# Editing a minibinder against a DUF6593 protein

The target is a DUF6593 domain-containing protein from Agaricomycetes.

Target sequence: MINRTLPYFLEDRTGLYTDSDYDDIYDRLFLRVDRPKPTESALTVYNTGRRSSSRRKSRPISTQRNLGIVLEFGTHGALGKVTFVDAGIHVPMGQYLKKTSMFGGSLSRKFRASDGQEYRWMYRNSSEHEWCCMDCNECIVAHYDLKPPDKPVFSMSGNILTVYEEYVGLAVEILASLIIMRHIEAQKL

Starting binder: RPSKYSKANPNYREAIRELYREARREWYEEYGRPLDDDDDDDDSYEAYRRRRKFFIDFLAERGIDPNDFPRIIRELYRLRRERRRRR

Folding the sequences together gives this model.
């Protein structure tokens, strides 16, 4: 086995990149993406600190300031801006996730993470993942995989975001950048 | 070098079938019912999660690279579906 420590296997509750929970199957990490208001194209991506099934409806998720990432898309599904809340940094999405080639497709893009290192997302590469995130040495950092082609057995997606253990500190950024990539694919930008 | 669960292995399909038979036996030992029982397509989040965790644990115990887990689990679900259809 190439990796001796098990990754975080974040089960995607809904399969919707605009509204979901990502609960690690071993309960070590819990992420969420919110669309707080239908009239705004903003999404908030953050670590919840607790499993989605245990959260109370009467307690707002934002009662404690979550130091997450805000994704604001433009009108008609255009790209917009990314805000790193703790750092107070605002970046256009096109600058944050740059195409890896001037003539390549829009679905291969790179970003610089908070650790100062460069990572890239690729769509349905030869590794058979729906999305794959690699570091500058082409080592897999994370991947997003769709539910097996099965009839739905319940009201959840079955999709999984796998984040390798040593990159857990980037998990919110990995999810946020994935959401932007999925938006690009869905809007055919 | 490629594992026996690599698509490059000419015996790949047979290796996956053997893996499913092992999973079916271990599931039965743990839960007292067949993994491919036809009427337990649970719509509950907890039942789905229990089955997914079982497959992940099962593959990890065998030293299989987590990069391959989604593909292998898809194959195991395919075999589960095939057995349920034969009833």

All structures and binding outcomes here are computed predictions, not measurements.

## Step 1: R49H + P70N

Q: What does R49H + P70N do to the starting binder?

A: It is predicted to bind much more weakly, so the start remains the working design. In binder helix 2, R49 forms salt bridges with target E11 and D27 and hydrogen-bonds to the D24 and I25 backbone. Shorter, largely uncharged histidine manages only an E11 hydrogen bond and I25 contact. In helix 3, N70 loses proline's contact with target H143 but bonds to the E128 backbone. Either edit could be responsible.

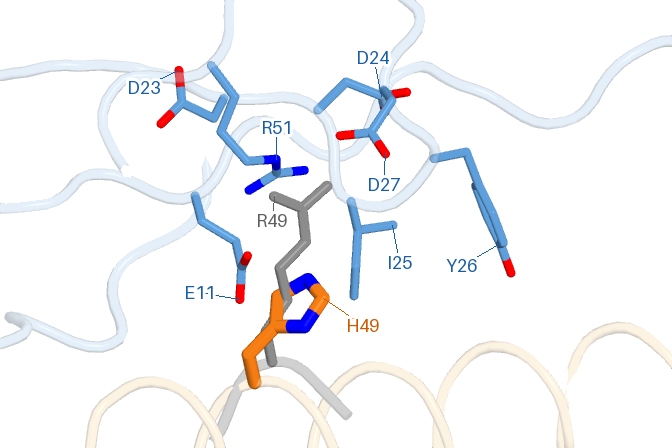
R49H near target E11, I25 and D27, with the old side chain gray, the new one orange and target residues blue. These views use one predicted model apiece and draw its polar contacts as dashes; some don't hold up in repeat predictions, and the text doesn't count them.

## Step 2: R74F + R81E

Q: How does R74F + R81E, in helix 3, fare?

A: The pair is predicted to be beneficial and becomes the working design. R74 rests against target P148 and P149, whereas F74 lies across D145, L146, K147, P148 and I160. E81 gives up arginine's salt bridge to target D150 and only grazes K151. The ring's broader packing plausibly outweighs that loss, though neither edit is tested alone.

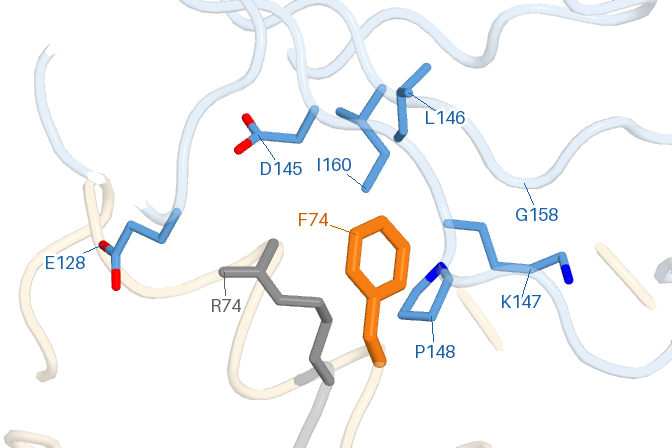
R74F among target D145, L146, K147, P148 and I160.

## Step 3: A60S + R71A

Q: What follows from A60S + R71A?

A: Predicted binding is far weaker, and both edits are dropped. Polar serine in helix 2 loses alanine's contact with target L6, while A71 in helix 3 cannot keep arginine's salt bridge to target E128. The pose shifts, perhaps because both contacts help position the binder.

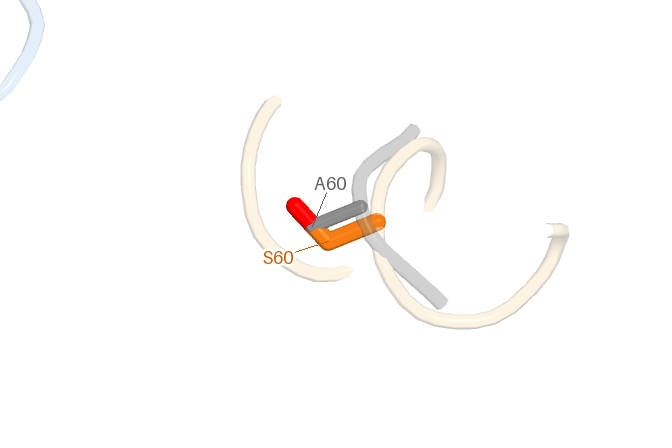
A60S, with the old binder overlaid on the new pose and no target residue near enough to draw.

## Step 4: A8K + F69Y

Q: What is the effect of A8K + F69Y?

A: It is predicted to be deleterious and is not kept. Binder loop position 8 has no lasting target contact either way, and Y69 in helix 3 meets target F9 as phenylalanine does. Binder F74 loses target D145 and I160, but the edited residues' own contacts do not explain the result.

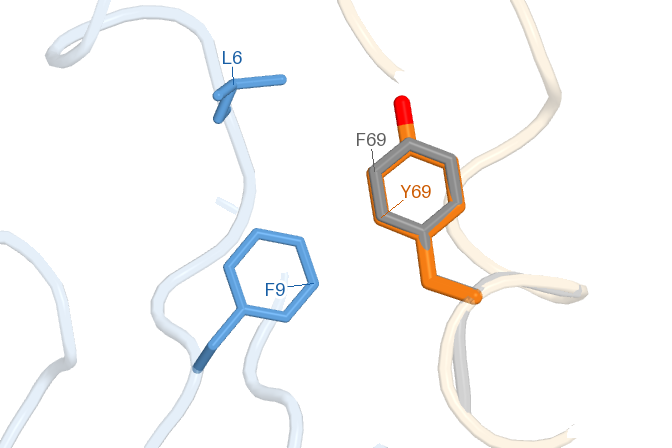
F69Y beside target L6 and F9.

## Step 5: N67I + Y77E

Q: How does helix 3 respond to N67I + Y77E?

A: This variant is predicted to bind more tightly and becomes the working design. I67 trades asparagine's hydrogen bond to target H129 for nonpolar contact with I140, keeping the backbone bond to Y164. Y77 has no persistent contact by this stage, while E77 pairs with positively charged target K147. Both suit their surroundings, and either may contribute.

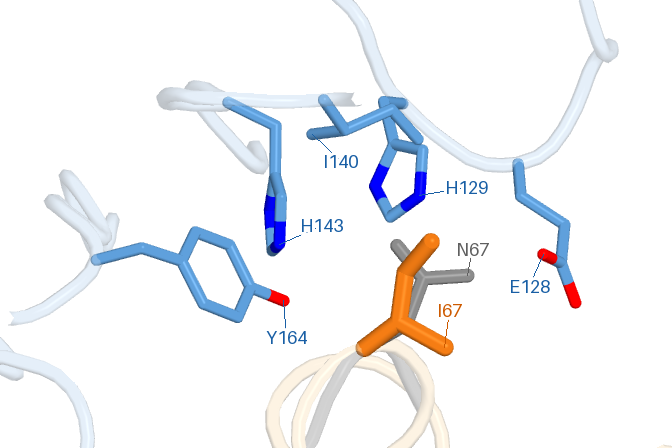
N67I near target H129, I140 and Y164.

## Step 6: P70I + E77D

Q: What happens with P70I + E77D?

A: Weaker binding is predicted, so the working design stands. I70 keeps target D145 and I160 but exchanges H143 for F9. D77 retains the negative charge yet loses the bridge to target K147, probably because it is shorter. Binder Y45 also loses target R13, D23 and S53, so the cause may not be local.

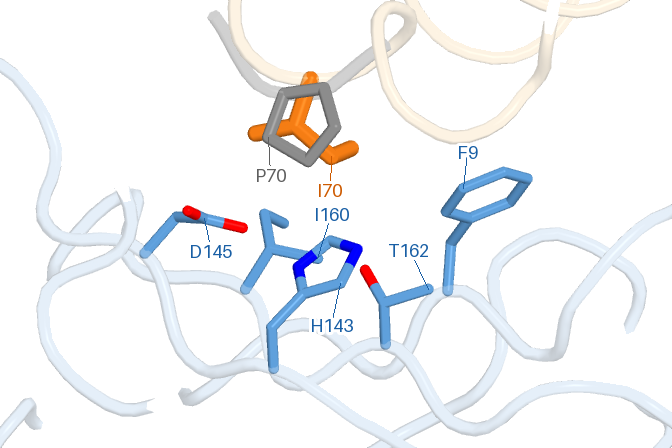
P70I near target F9, H143, D145 and I160.

## Step 7: R52Q + R85K

Q: Where does R52Q + R85K leave the design?

A: It is predicted to bind more weakly and is set aside. In helix 2, R52 bridges to target E11, bonds to the G158 backbone and touches I160; neutral Q52 contacts only I25. Near the binder's end, K85 loses a marginal contact with target D150. The bridge from binder E77 also disappears. Position 52 changes most, but its share is not isolated.

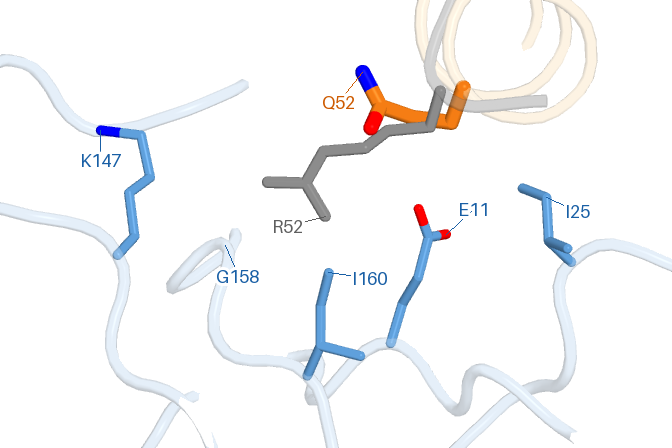
R52Q near target E11, I25, G158 and I160.

## Step 8: I56P + R85F

Q: What comes of I56P + R85F?

A: The pair is predicted to be strongly deleterious and is discarded. I56 nestles against target F9, I25 and Y26, and proline loses I25. Lacking a backbone NH, proline may also distort helix 2. F85 finds no stable partner, where arginine only brushes target D150.

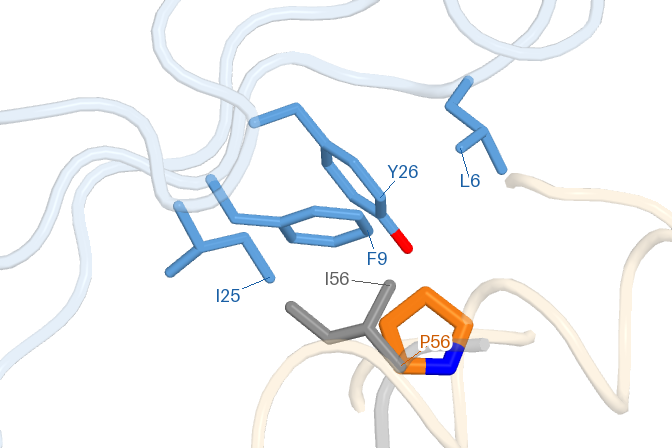
I56P beside target F9, I25 and Y26.

## Step 9: R49Q + R52I

Q: How does R49Q + R52I, in helix 2, compare?

A: Binding is predicted to weaken, and neither edit is carried forward. Q49 only skims target E11 and R51, losing arginine's D27 bridge and backbone bonds. I52 touches target I25 but cannot bond to E11. Removing two positive charges beside acidic target residues is a likely cost.

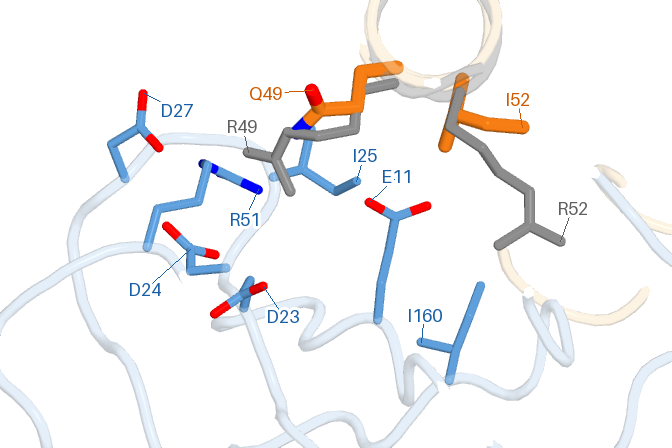
R49Q + R52I near target E11, D24, I25 and D27.

## Step 10: D57S + F74Y

Q: What does D57S + F74Y change?

A: The variant is predicted to bind more weakly and is not adopted. S57 in helix 2 keeps aspartate's hydrogen bond to target Y26 but not its packing. Y74 retains target K147 and P148 while losing D145, L146 and I160, suggesting that the added hydroxyl changes how the ring sits.

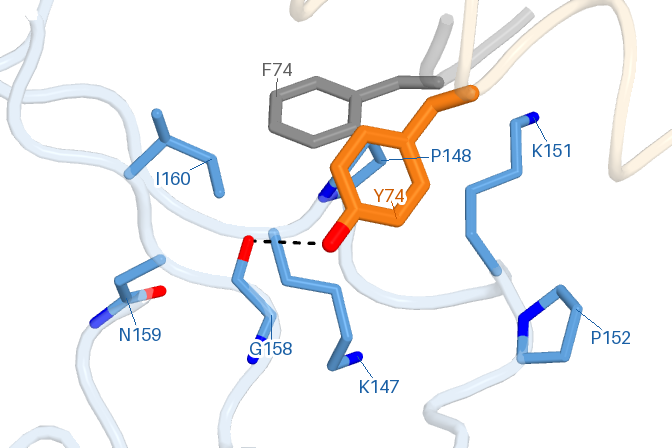
F74Y near target K147, P148 and I160.

## Step 11: R49D + A60F

Q: What is the outcome of R49D + A60F?

A: Much weaker binding is predicted, so the working design stays. The reversed charge lets D49 pair with target R51 and bond to S53, but arginine's links to D24, I25 and D27 vanish. Bulky F60 loses alanine's contact with target L6. The pose shifts, so the new salt bridge apparently cannot compensate.

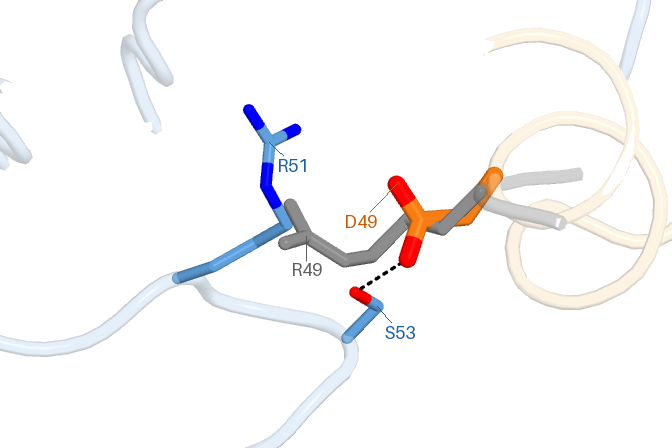
R49D near target R51 and S53, with the old binder overlaid on the new pose.

## Step 12: P66S + F74Y

Q: How does P66S + F74Y turn out?

A: It is predicted to be highly deleterious and is dropped. S66 still touches target P7, though it lacks proline's rigidity early in helix 3. Y74 bonds to the target G158 backbone but again loses D145 and I160. The larger penalty than in step 10 may involve S66, although its contact does not show why.

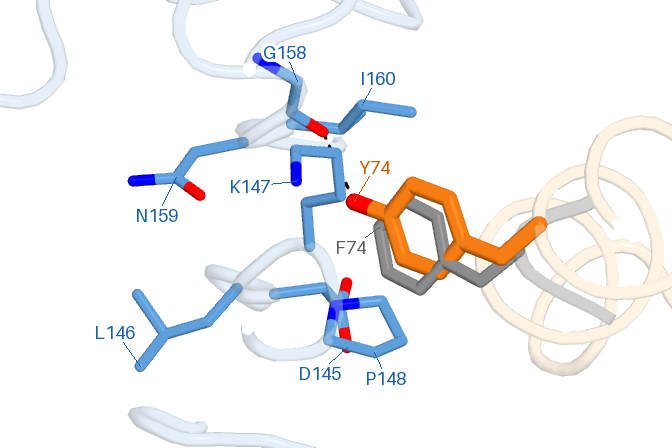
F74Y near target D145, P148, G158 and I160.

## Step 13: Y48V + R52N

Q: What does Y48V + R52N do in helix 2?

A: The pair is predicted to be roughly neutral, and the working design is unchanged. V48 keeps target M156 but loses tyrosine's V153 contact and E11 hydrogen bond. N52 replaces arginine's network with a hydrogen bond to target E11, which Q52 and I52 lack and which may suffice. Binder E77 also loses its bridge, so neither it nor R52 appears indispensable.

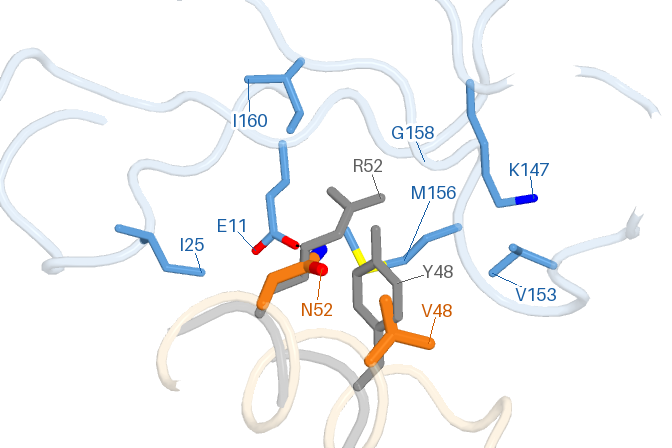
Y48V + R52N near target E11, V153, M156 and G158.

## Step 14: E46K + F69H

Q: What results from E46K + F69H?

A: Predicted binding is far weaker, and the edits are rejected. E46 in helix 2 pairs with target R51, which lysine would be expected to repel. Histidine is a more polar partner than F69 for target F9. No reliable pose emerges, so these explanations are tentative.

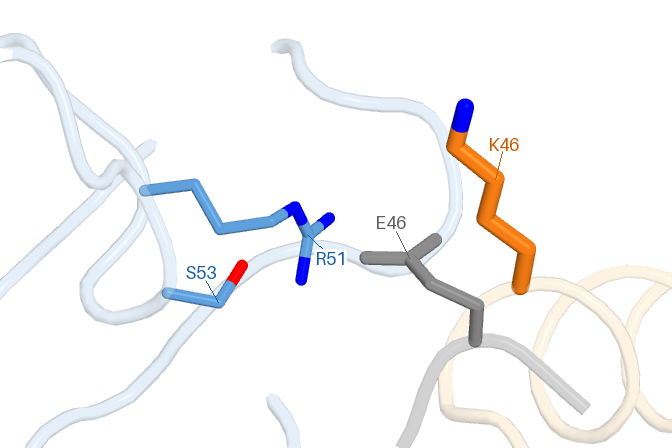
E46K near target R51 and S53.

## Step 15: D43S + F69A

Q: How does D43S + F69A perform?

A: It is predicted to bind much more weakly and is not retained. Binder loop position 43 merely swaps a faint contact with target F154 for one with S155. A69 loses the ring's contact with target F9 and only grazes Y26. The pose shifts, plausibly because that aromatic support is gone.

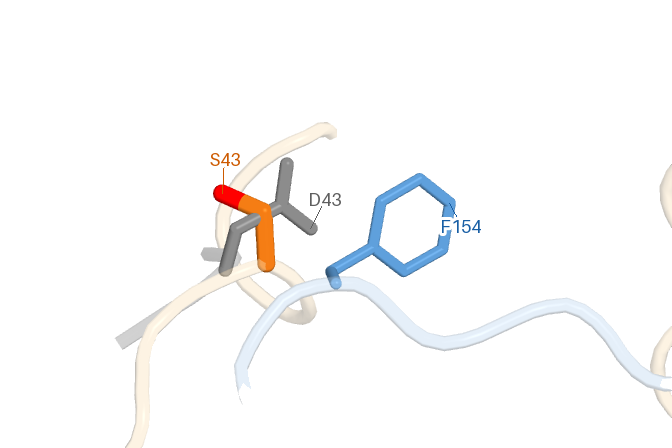
D43S near target F154, with the old binder overlaid on the new pose.

## What the target wants from a binder

The best design comes from step 5 and carries N67I + R74F + Y77E + R81E. It is predicted to bind much more tightly than the start, with a confidently modelled interface.

Final binder: RPSKYSKANPNYREAIRELYREARREWYEEYGRPLDDDDDDDDSYEAYRRRRKFFIDFLAERGIDPIDFPRIIFELERLREERRRRR

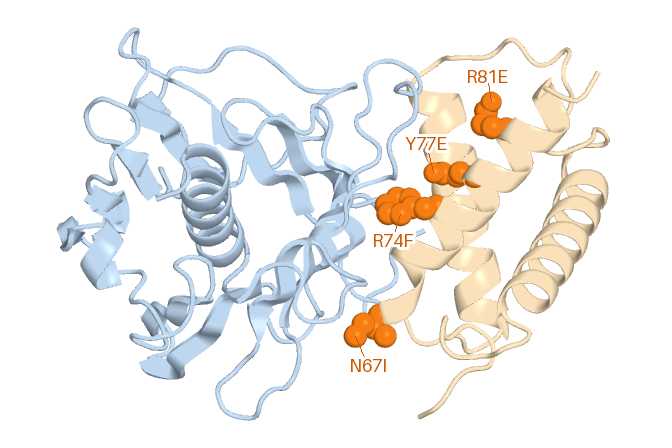
The final complex, with the target pale blue, the binder pale orange and side chains that differ from the start as orange spheres.

Because every step pairs two edits, single-position preferences are inferences.

In binder helix 2, the predictions favor arginine at 49 for target D27 and the D24 and I25 backbone, and an acid at 46 for R51. They favor isoleucine at 56 against target F9, I25 and Y26, and small, nonpolar alanine at 60 against L6. Binder Y45 and D57 add contacts around target R13 and Y26, respectively. Positions 48 and 52 look more flexible, perhaps provided a bond to target E11 survives.

In helix 3, the predictions favor phenylalanine at 69 against target F9 and at 74 across D145 to P148 and I160. They also favor isoleucine at 67 for target I140, the prolines at 66 and 70, and R71 and E77 opposite target E128 and K147.

They disfavor removing the positive charge at binder 49, reversing the charge at 46, placing proline at 56, putting serine or a bulky ring at 60, shrinking 69, and making either ring at 69 or 74 more polar.